Q: The target is a type II toxin-antitoxin system RelE/ParE family toxin from Maribellus: MKLYVLKIHPFAESELMDARKWYNFQKENLGDEFIREVEAKLKQIISNPHRFRKIRSDVRVAVLKRFPFSVVFSIAESHVEIYSFFHHSRNPKIWKRRTK

The starting binder is a nanobody, numbered sequentially along its chain: EVQLQASGGGLVQAGGSLRLSCAASGRTFSTRVMAWFRQAPGKEREFVTAIIPDGSRTSYTDSVKGRFTISRDNAKNTVYLEMNSLKPEDTAVYYCATPRFGLSAIVVSENSYGYWGQGTQVTVSS

Structure prediction before any mutation:
Amino acid sequence: MKLYVLKIHPFAESELMDARKWYNFQKENLGDEFIREVEAKLKQIISNPHRFRKIRSDVRVAVLKRFPFSVVFSIAESHVEIYSFFHHSRNPKIWKRRTK
Amino acid sequence: EVQLQASGGGLVQAGGSLRLSCAASGRTFSTRVMAWFRQAPGKEREFVTAIIPDGSRTSYTDSVKGRFTISRDNAKNTVYLEMNSLKPEDTAVYYCATPRFGLSAIVVSENSYGYWGQGTQVTVSS
């Protein structure tokens, strides 16, 4: 059973930081709850990334339960590349530009 | 909040060994992935190795596999890098680092690391 390592796109890292900040501003500790759900989803992805639905060619999506976000990623030989922590109300073009 | 201090660098001849240490402040050390990066003159900083909180999983960049060993002592809040069979191309400033978020997955992207040590110079002469 192979566990992948993560490679997180700089814009995806910024999306994660911005979302955490925004949720913590809305309610005490809510951004931290958001990060915990992201962490749980990332663990699922690295354990079995192929179980998640393809939305294009090599791009897959994993949907969060409590928050309107998805993890947009691809699978490489030795790592999972995270393109976006994507808010569902935004234009998908923002992460499509980050893929090959 | 995490403060990191790397030490143990020096000058060594090719084929030699060094052991680097990285002391961390705070109780959160035991819950964090710890990593070593290195930066050779004129090059971008690159991932070398990382270890997950309980020490059960490590990852190494290909060029150091079989020669370098990462370990951690959570009681001492310290991560180690044992470097054997050193080559001139291992010459670099070595940095210990931990991710910005408390993710327990190993992350190789430099931009995911939010806390960095000062670095320690390793020089391997031919």

A: All structures and outcomes here are computed, and none is backed by experiment.

Q: In the binder's CDR3, Asn111 hydrogen-bonds to the backbone of target Ile8 and rests against Pro10. Is predicted binding up, down or flat after Asn111Leu?

A: Far down, with no reliable bound structure emerging. Leucine cannot form that hydrogen bond, and its greasy branches may fit poorly beside the target's polar backbone. The start remains the baseline.

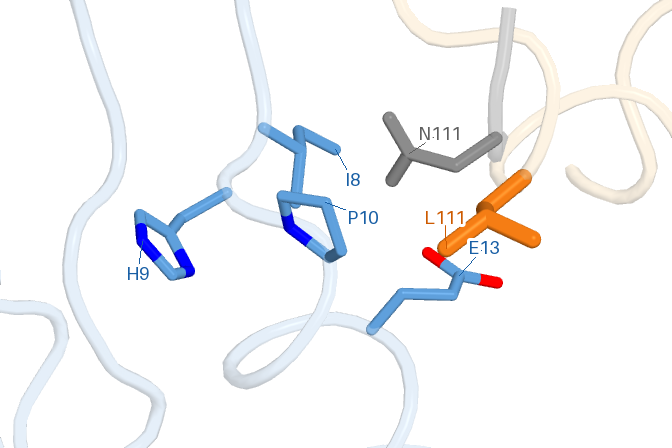
Asn111Leu near target Ile8, His9, Pro10 and Glu13, with the old side chain gray, the new one orange and target residues blue. The close-ups each come from a single predicted structure, whose polar contacts are dashed; the text follows the consensus of the predictions, so the two can differ.

Q: Binder Arg100 salt-bridges target Glu13 and touches Met17, Gly102 grazes Glu39, and Ser112 hydrogen-bonds to Glu13. Imagine the baseline with Arg100Tyr + Gly102Tyr + Ser112Ala. How would predicted affinity compare?

A: It is much lower, and the binder's placement becomes uncertain. Glu13 loses both partners while a large ring replaces glycine. Any of these edits could be responsible.

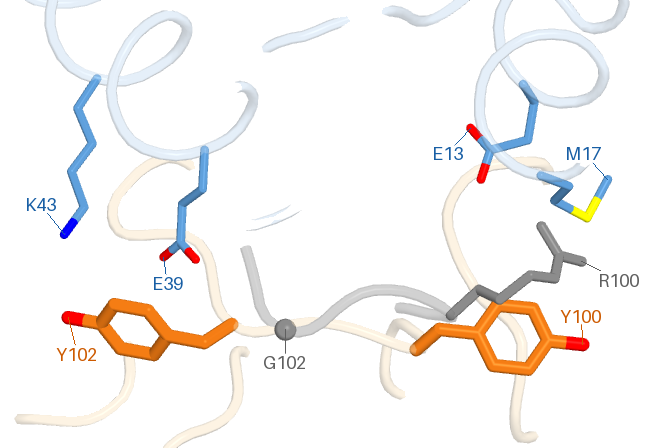
Arg100Tyr and Gly102Tyr overlaid on the earlier pose, with target Glu13, Met17, Glu39 and Lys43.

Q: Binder Phe101 lies against the target's helical Leu16, Met17, Arg20 and Ile35. Does Phe101Lys disrupt the modelled association?

A: Yes, severely, leaving no trustworthy complex. A flexible, positive chain probably suits this largely hydrophobic patch beside Arg20 far less than a flat ring does.

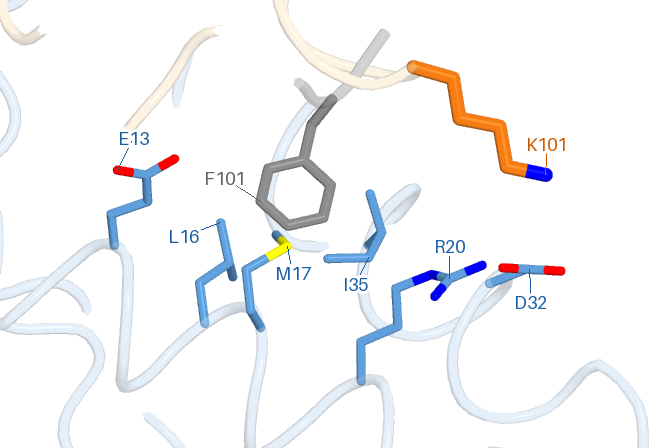
Phe101Lys among target Glu13, Leu16, Met17, Arg20, Asp32 and Ile35.

Q: Binder Thr31, in CDR1, has no lasting target contact, Leu103 touches target Glu39 and Leu42, and Asn111 bonds to Ile8's backbone. Does Thr31Arg + Leu103Phe + Asn111Ser gain or lose predicted affinity?

A: It gains, and all three edits enter the baseline. Phe103 keeps the old contacts and reaches Leu16, Ile35 and Val38. Arg31 stays off the target, while Ser111 touches Pro10 without the hydrogen bond. Fuller hydrophobic packing at 103 is a plausible cause, though it is not isolated.

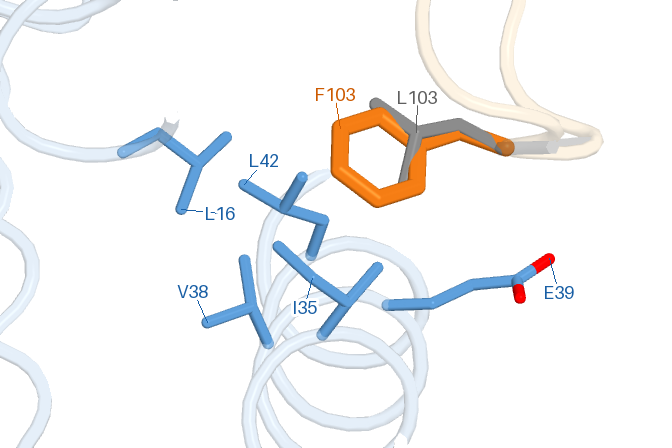
Leu103Phe with target Leu16, Ile35, Val38, Glu39 and Leu42.

Q: Binder Arg57, in CDR2, leans on target Leu3. Is Arg57Asp a predicted improvement or regression?

A: Neither; it performs on par and is not kept. Asp57 only brushes Leu3, which suggests that neither this contact nor the positive charge contributes much.

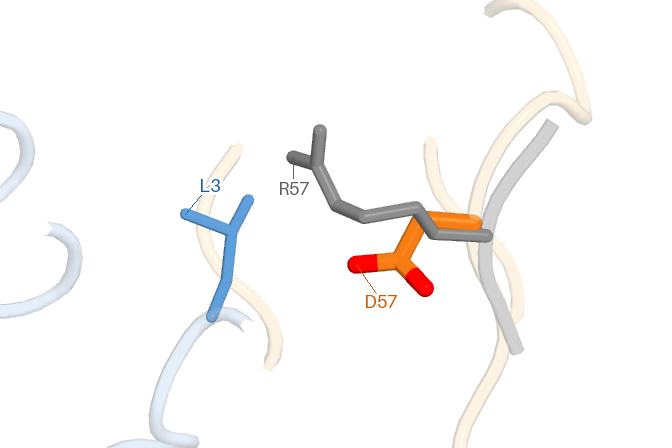
Arg57Asp beside target Leu3.

Q: Binder Ala105 touches target Leu6. Is computed binding up, down or flat after Ala105Val?

A: Up, and this mutant becomes the baseline. Val105 keeps Leu6 and adds Lys43 and Ile46, while binder Ser104 gains a hydrogen bond to Lys43. The extra methyl groups probably fill space between the target's strand and helix.

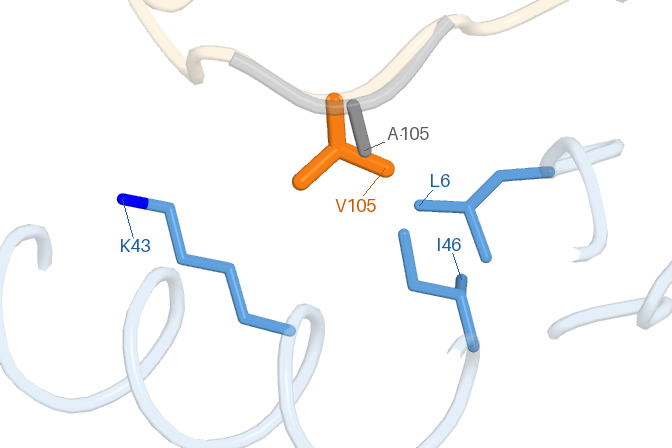
Ala105Val with target Leu6, Lys43 and Ile46.

Q: Binder Arg57 touches target Leu3, Phe103 sits among Leu16, Ile35, Val38, Glu39 and Leu42, and Ser111 meets Pro10. How would expected affinity compare with Arg57Tyr + Phe103Asp + Ser111Phe?

A: It is far lower. Asp103 has no stable contact, Tyr57 grazes Val5, Phe111 touches Ile8, and binder Ser109 loses Lys7. An acid facing hydrophobic residues and Glu39 is a likely problem, though the other edits may contribute.

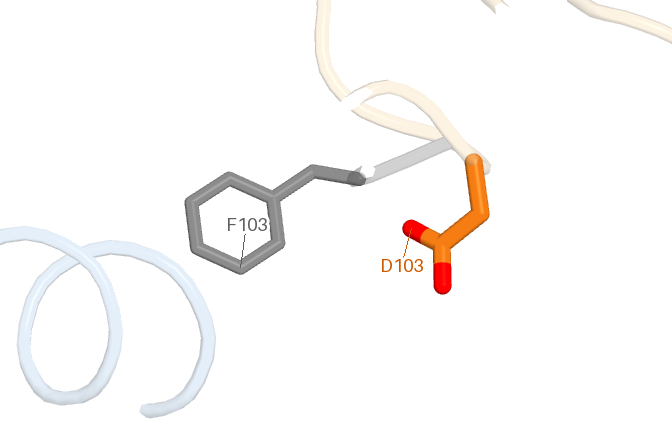
Phe103Asp with the old binder overlaid on the new pose, and no target residue near enough to draw.

Q: Binder Ser112 hydrogen-bonds to target Glu13. Does Ser112Arg disrupt the predicted association?

A: Yes, badly, and no dependable binding arrangement remains. Although arginine could pair with glutamate, it is probably too long for the space beside Ile8 and Glu13.

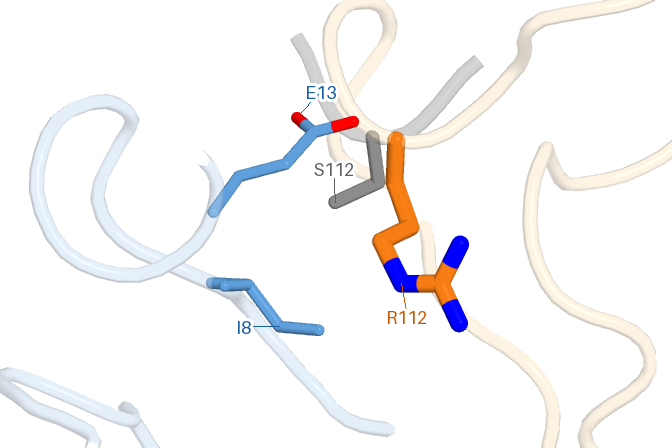
Ser112Arg beside target Ile8 and Glu13.

Q: Binder Met34 in CDR1 and Pro99 in CDR3 make no persistent target contact, and Ser111 touches target Pro10. Does Met34Ile + Pro99Leu + Ser111Asn gain or lose modelled affinity?

A: It gains, and all three are carried forward. Asn111 recovers its bond to Ile8's backbone, while Ile34 and Leu99 stay off the target. Binder Phe101 picks up Arg20, although Phe103 loses Ile35 and Val105 loses Leu6. The restored bond may help, as may changes in loop shape.

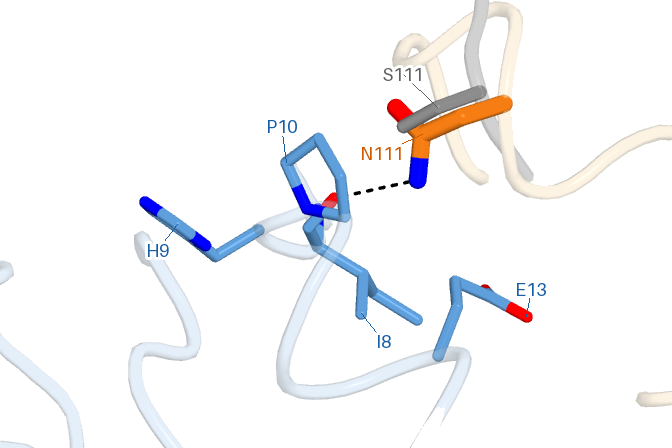
Ser111Asn with target Ile8, His9, Pro10 and Glu13.

Q: Binder Phe101 covers target Leu16, Met17, Arg20 and Ile35, Val107 touches Leu6 and Ile8, and Ser112 bonds to Glu13. Is Phe101Asp + Val107Gly + Ser112Tyr a predicted improvement or regression?

A: A large regression, with no credible docked structure. The edits remove two hydrophobic side chains and put bulk at 112, so several causes are plausible.

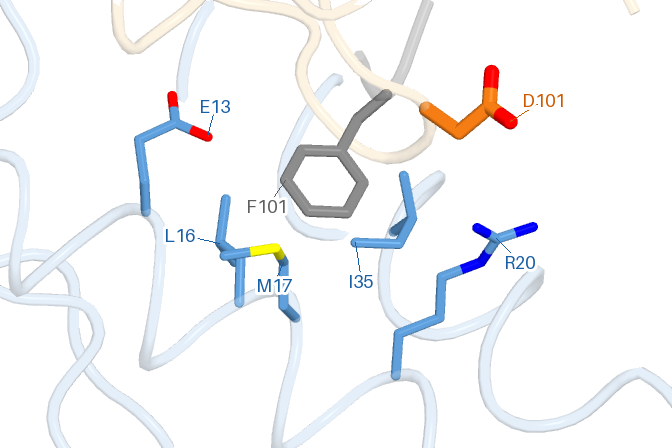
Phe101Asp overlaid on the earlier pose, with target Glu13, Leu16, Met17, Arg20 and Ile35.

Q: Take binder Ser112 and its bond to target Glu13 again. Is predicted binding up, down or flat after Ser112Thr?

A: Flat, so serine stays. Thr112 rests against Ile8 and Glu13 without the hydrogen bond, and binder Phe101 also touches Glu13. One extra methyl seems to fit, and the new packing may offset the lost bond.

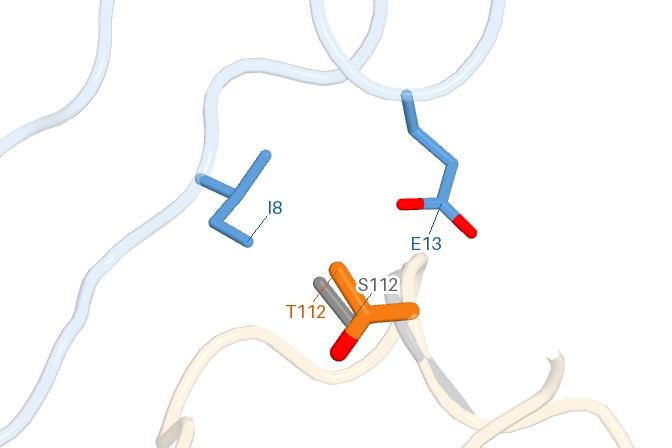
Ser112Thr beside target Ile8 and Glu13.

Q: Imagine instead Ser112Ile at that Glu13-bonding position. How would computed affinity compare with the baseline?

A: It is lower. Ile112 touches only Ile8. Binder Asn111 now bonds to Glu13, Phe103 regains Ile35 and Val105 regains Leu6, but these do not compensate. A larger, wholly nonpolar side chain probably suits Glu13's surroundings less than serine or threonine.

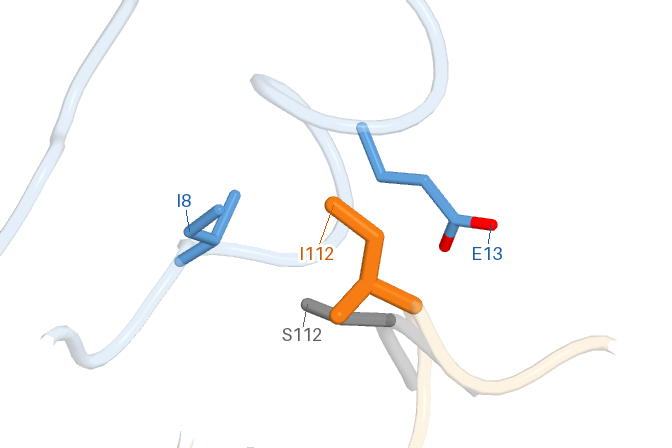
Ser112Ile beside target Ile8 and Glu13.

Q: Binder Val107 sits against Leu6 and Ile8 on the target's strand. Does Val107Ile disrupt the modelled association?

A: No, it is essentially unaffected, and valine stays. Ile107 has the same partners, and binder Phe103 regains Ile35. Either branched hydrophobic side chain seems to serve.

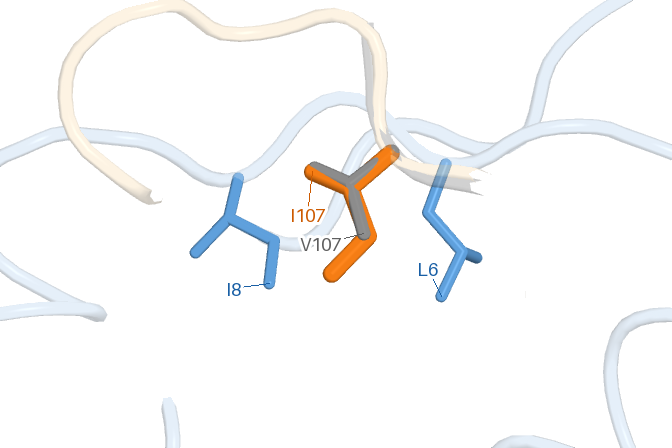
Val107Ile with target Leu6 and Ile8.

Q: Binder Arg57 touches target Leu3, Phe101 covers Leu16, Met17, Arg20 and Ile35, and Asn111 bonds to Ile8 beside Pro10. Does Arg57Gln + Phe101His + Asn111Ser gain or lose predicted affinity?

A: Neither, and the baseline stands. His101 hydrogen-bonds to Glu13 and Arg20 while still touching Leu16, Met17 and Ile35. Gln57 keeps Leu3, Ser111 keeps only Pro10, and binder Phe103 regains Ile35. Histidine may succeed where lysine fails because it preserves a flat ring, though gains and losses could be cancelling.

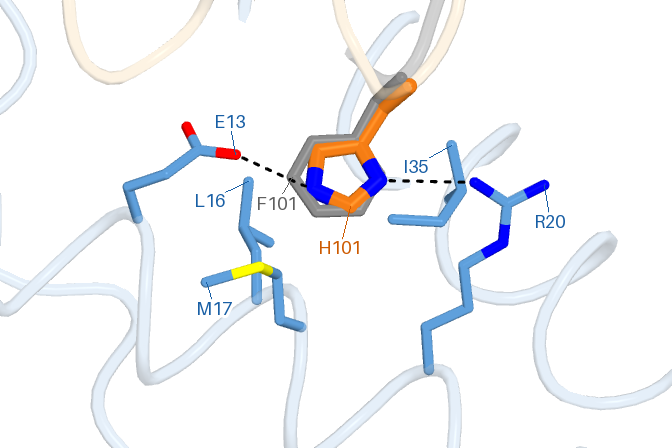
Phe101His with target Glu13, Leu16, Met17, Arg20 and Ile35.

Q: Binder Phe103 contacts target Leu16, Val38, Glu39 and Leu42. Ser109 and Asn111 both bond to Ile8's backbone, and touch Lys7 and Pro10 respectively. Is Phe103Tyr + Ser109Gly + Asn111Arg an expected improvement or regression?

A: A regression. Tyr103 keeps the same partners, but Gly109 merely skims Leu6 and Arg111 retains only Pro10. Losing both bonds to Ile8 is a likely cause, though tyrosine's hydroxyl could also carry a cost.

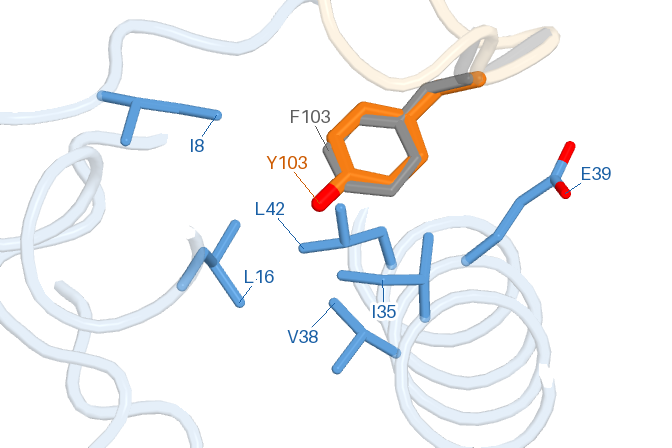
Phe103Tyr with target Ile8, Leu16, Ile35, Val38, Glu39 and Leu42.

Q: Binder Arg57 touches target Leu3, Ile106 touches Val5 and pairs backbones with Leu6, and Ser109 meets Lys7 and bonds to Ile8. Is predicted binding up, down or flat after Arg57Met + Ile106Ser + Ser109Asp?

A: Sharply down, with no convincing complex. Since 57 tolerates other edits, suspicion falls on 106 and 109. Serine offers less packing than isoleucine and favors a strand less, which may loosen the backbone pairing.

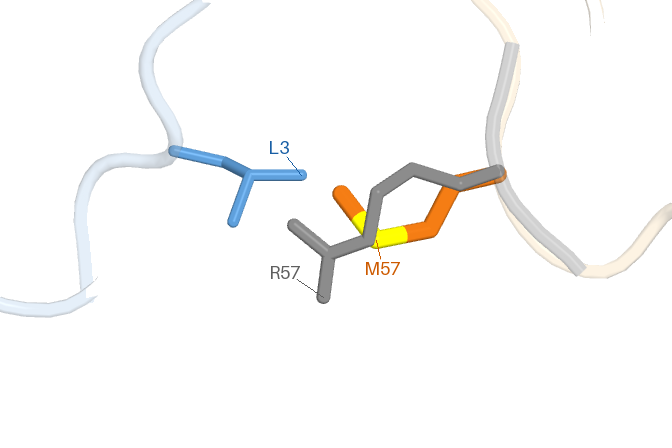
Arg57Met overlaid on the earlier pose, beside target Leu3.

Q: Binder Ser59, in CDR2, grazes target Val5, Phe101 covers Leu16, Met17, Arg20 and Ile35, and Ser109 contacts Lys7 and Ile8. How would modelled affinity compare with Ser59Val + Phe101Tyr + Ser109Asp?

A: It is lower. Val59 settles against Val5, Tyr101 keeps the same neighbors, and Asp109 retains Lys7 and the bond to Ile8, so the contacts do not explain the loss. Asp109 evidently can sit in a bound structure, which points toward Ile106Ser in the previous mutant.

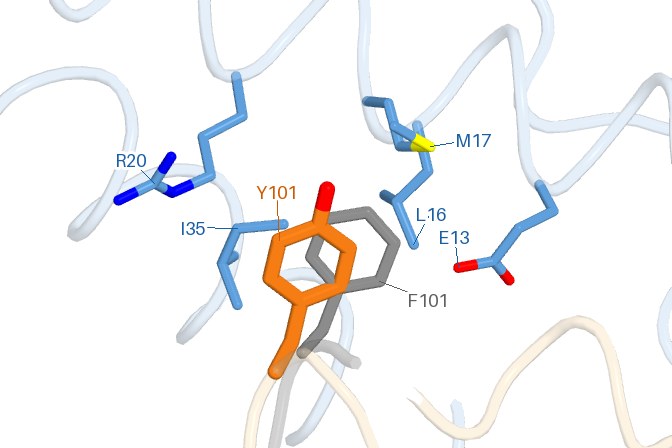
Phe101Tyr with target Glu13, Leu16, Met17, Arg20 and Ile35.

Q: Binder Ser59 skims target Val5, Phe103 contacts Leu16, Val38, Glu39 and Leu42, and Ser112 bonds to Glu13. Does Ser59Asn + Phe103Ile + Ser112Gln disrupt the predicted association?

A: Yes, strongly. Asn59 touches Val5, Gln112 bonds to Glu13 and Ile8's backbone, and binder Val105 regains Leu6. But Ile103 reaches only Glu39, binder Phe101 loses Ile35, and Asn111 loses its bond to Ile8. Lost hydrophobic packing and crowding at 112 may both matter.

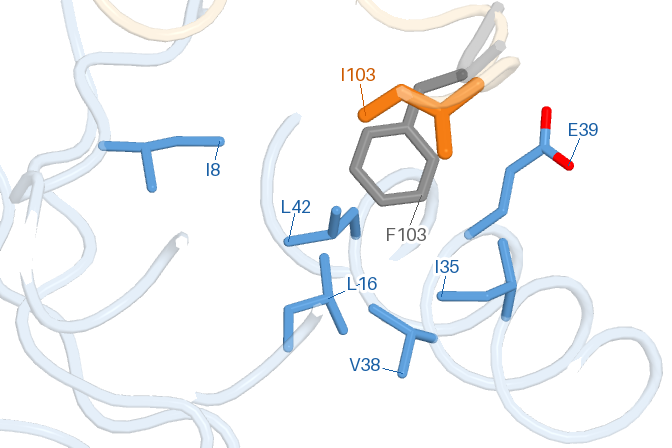
Phe103Ile with target Ile8, Leu16, Ile35, Val38, Glu39 and Leu42.

Q: Which design is best overall?

A: The baseline carrying Thr31Arg + Met34Ile + Pro99Leu + Leu103Phe + Ala105Val. It is predicted to bind far better than the start, with a confidently modelled interface. Its sequence is: EVQLQASGGGLVQAGGSLRLSCAASGRTFSRRVIAWFRQAPGKEREFVTAIIPDGSRTSYTDSVKGRFTISRDNAKNTVYLEMNSLKPEDTAVYYCATLRFGFSVIVVSENSYGYWGQGTQVTVSS

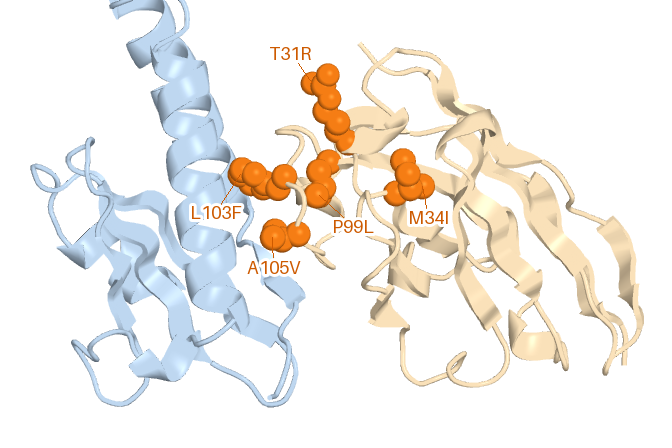
The final complex, with the target pale blue, the binder pale orange and side chains that differ from the start as orange spheres.

Q: What does this target want from a binder?

A: The predictions favor a CDR3 that pairs with the target's strand and covers the neighboring helices. Binder Ile106 and Val108 make backbone bonds with target Leu6, and valine or isoleucine at 107 packs against Leu6 and Ile8. Ser109 and Asn111 bond to Ile8's backbone, although serine is tolerated at 111.

On the helices, they favor a ring at binder 101, phenylalanine or possibly histidine, over target Leu16, Met17 and Ile35. Phenylalanine suits 103, against Leu16, Val38 and Leu42, and valine suits 105, near Lys43 and Ile46. Binder Ser104 bonds to Glu39 and Lys43. Target Glu13 is met by binder Arg100 and a small hydroxyl-bearing residue at 112. Binder position 57 appears permissive.

The clearest things to avoid in the binder are lysine at 101, leucine at 111, and arginine or isoleucine at 112. Acids at 101 or 103 and smaller residues at 106 or 107 also look unfavorable, though they appear only alongside other edits.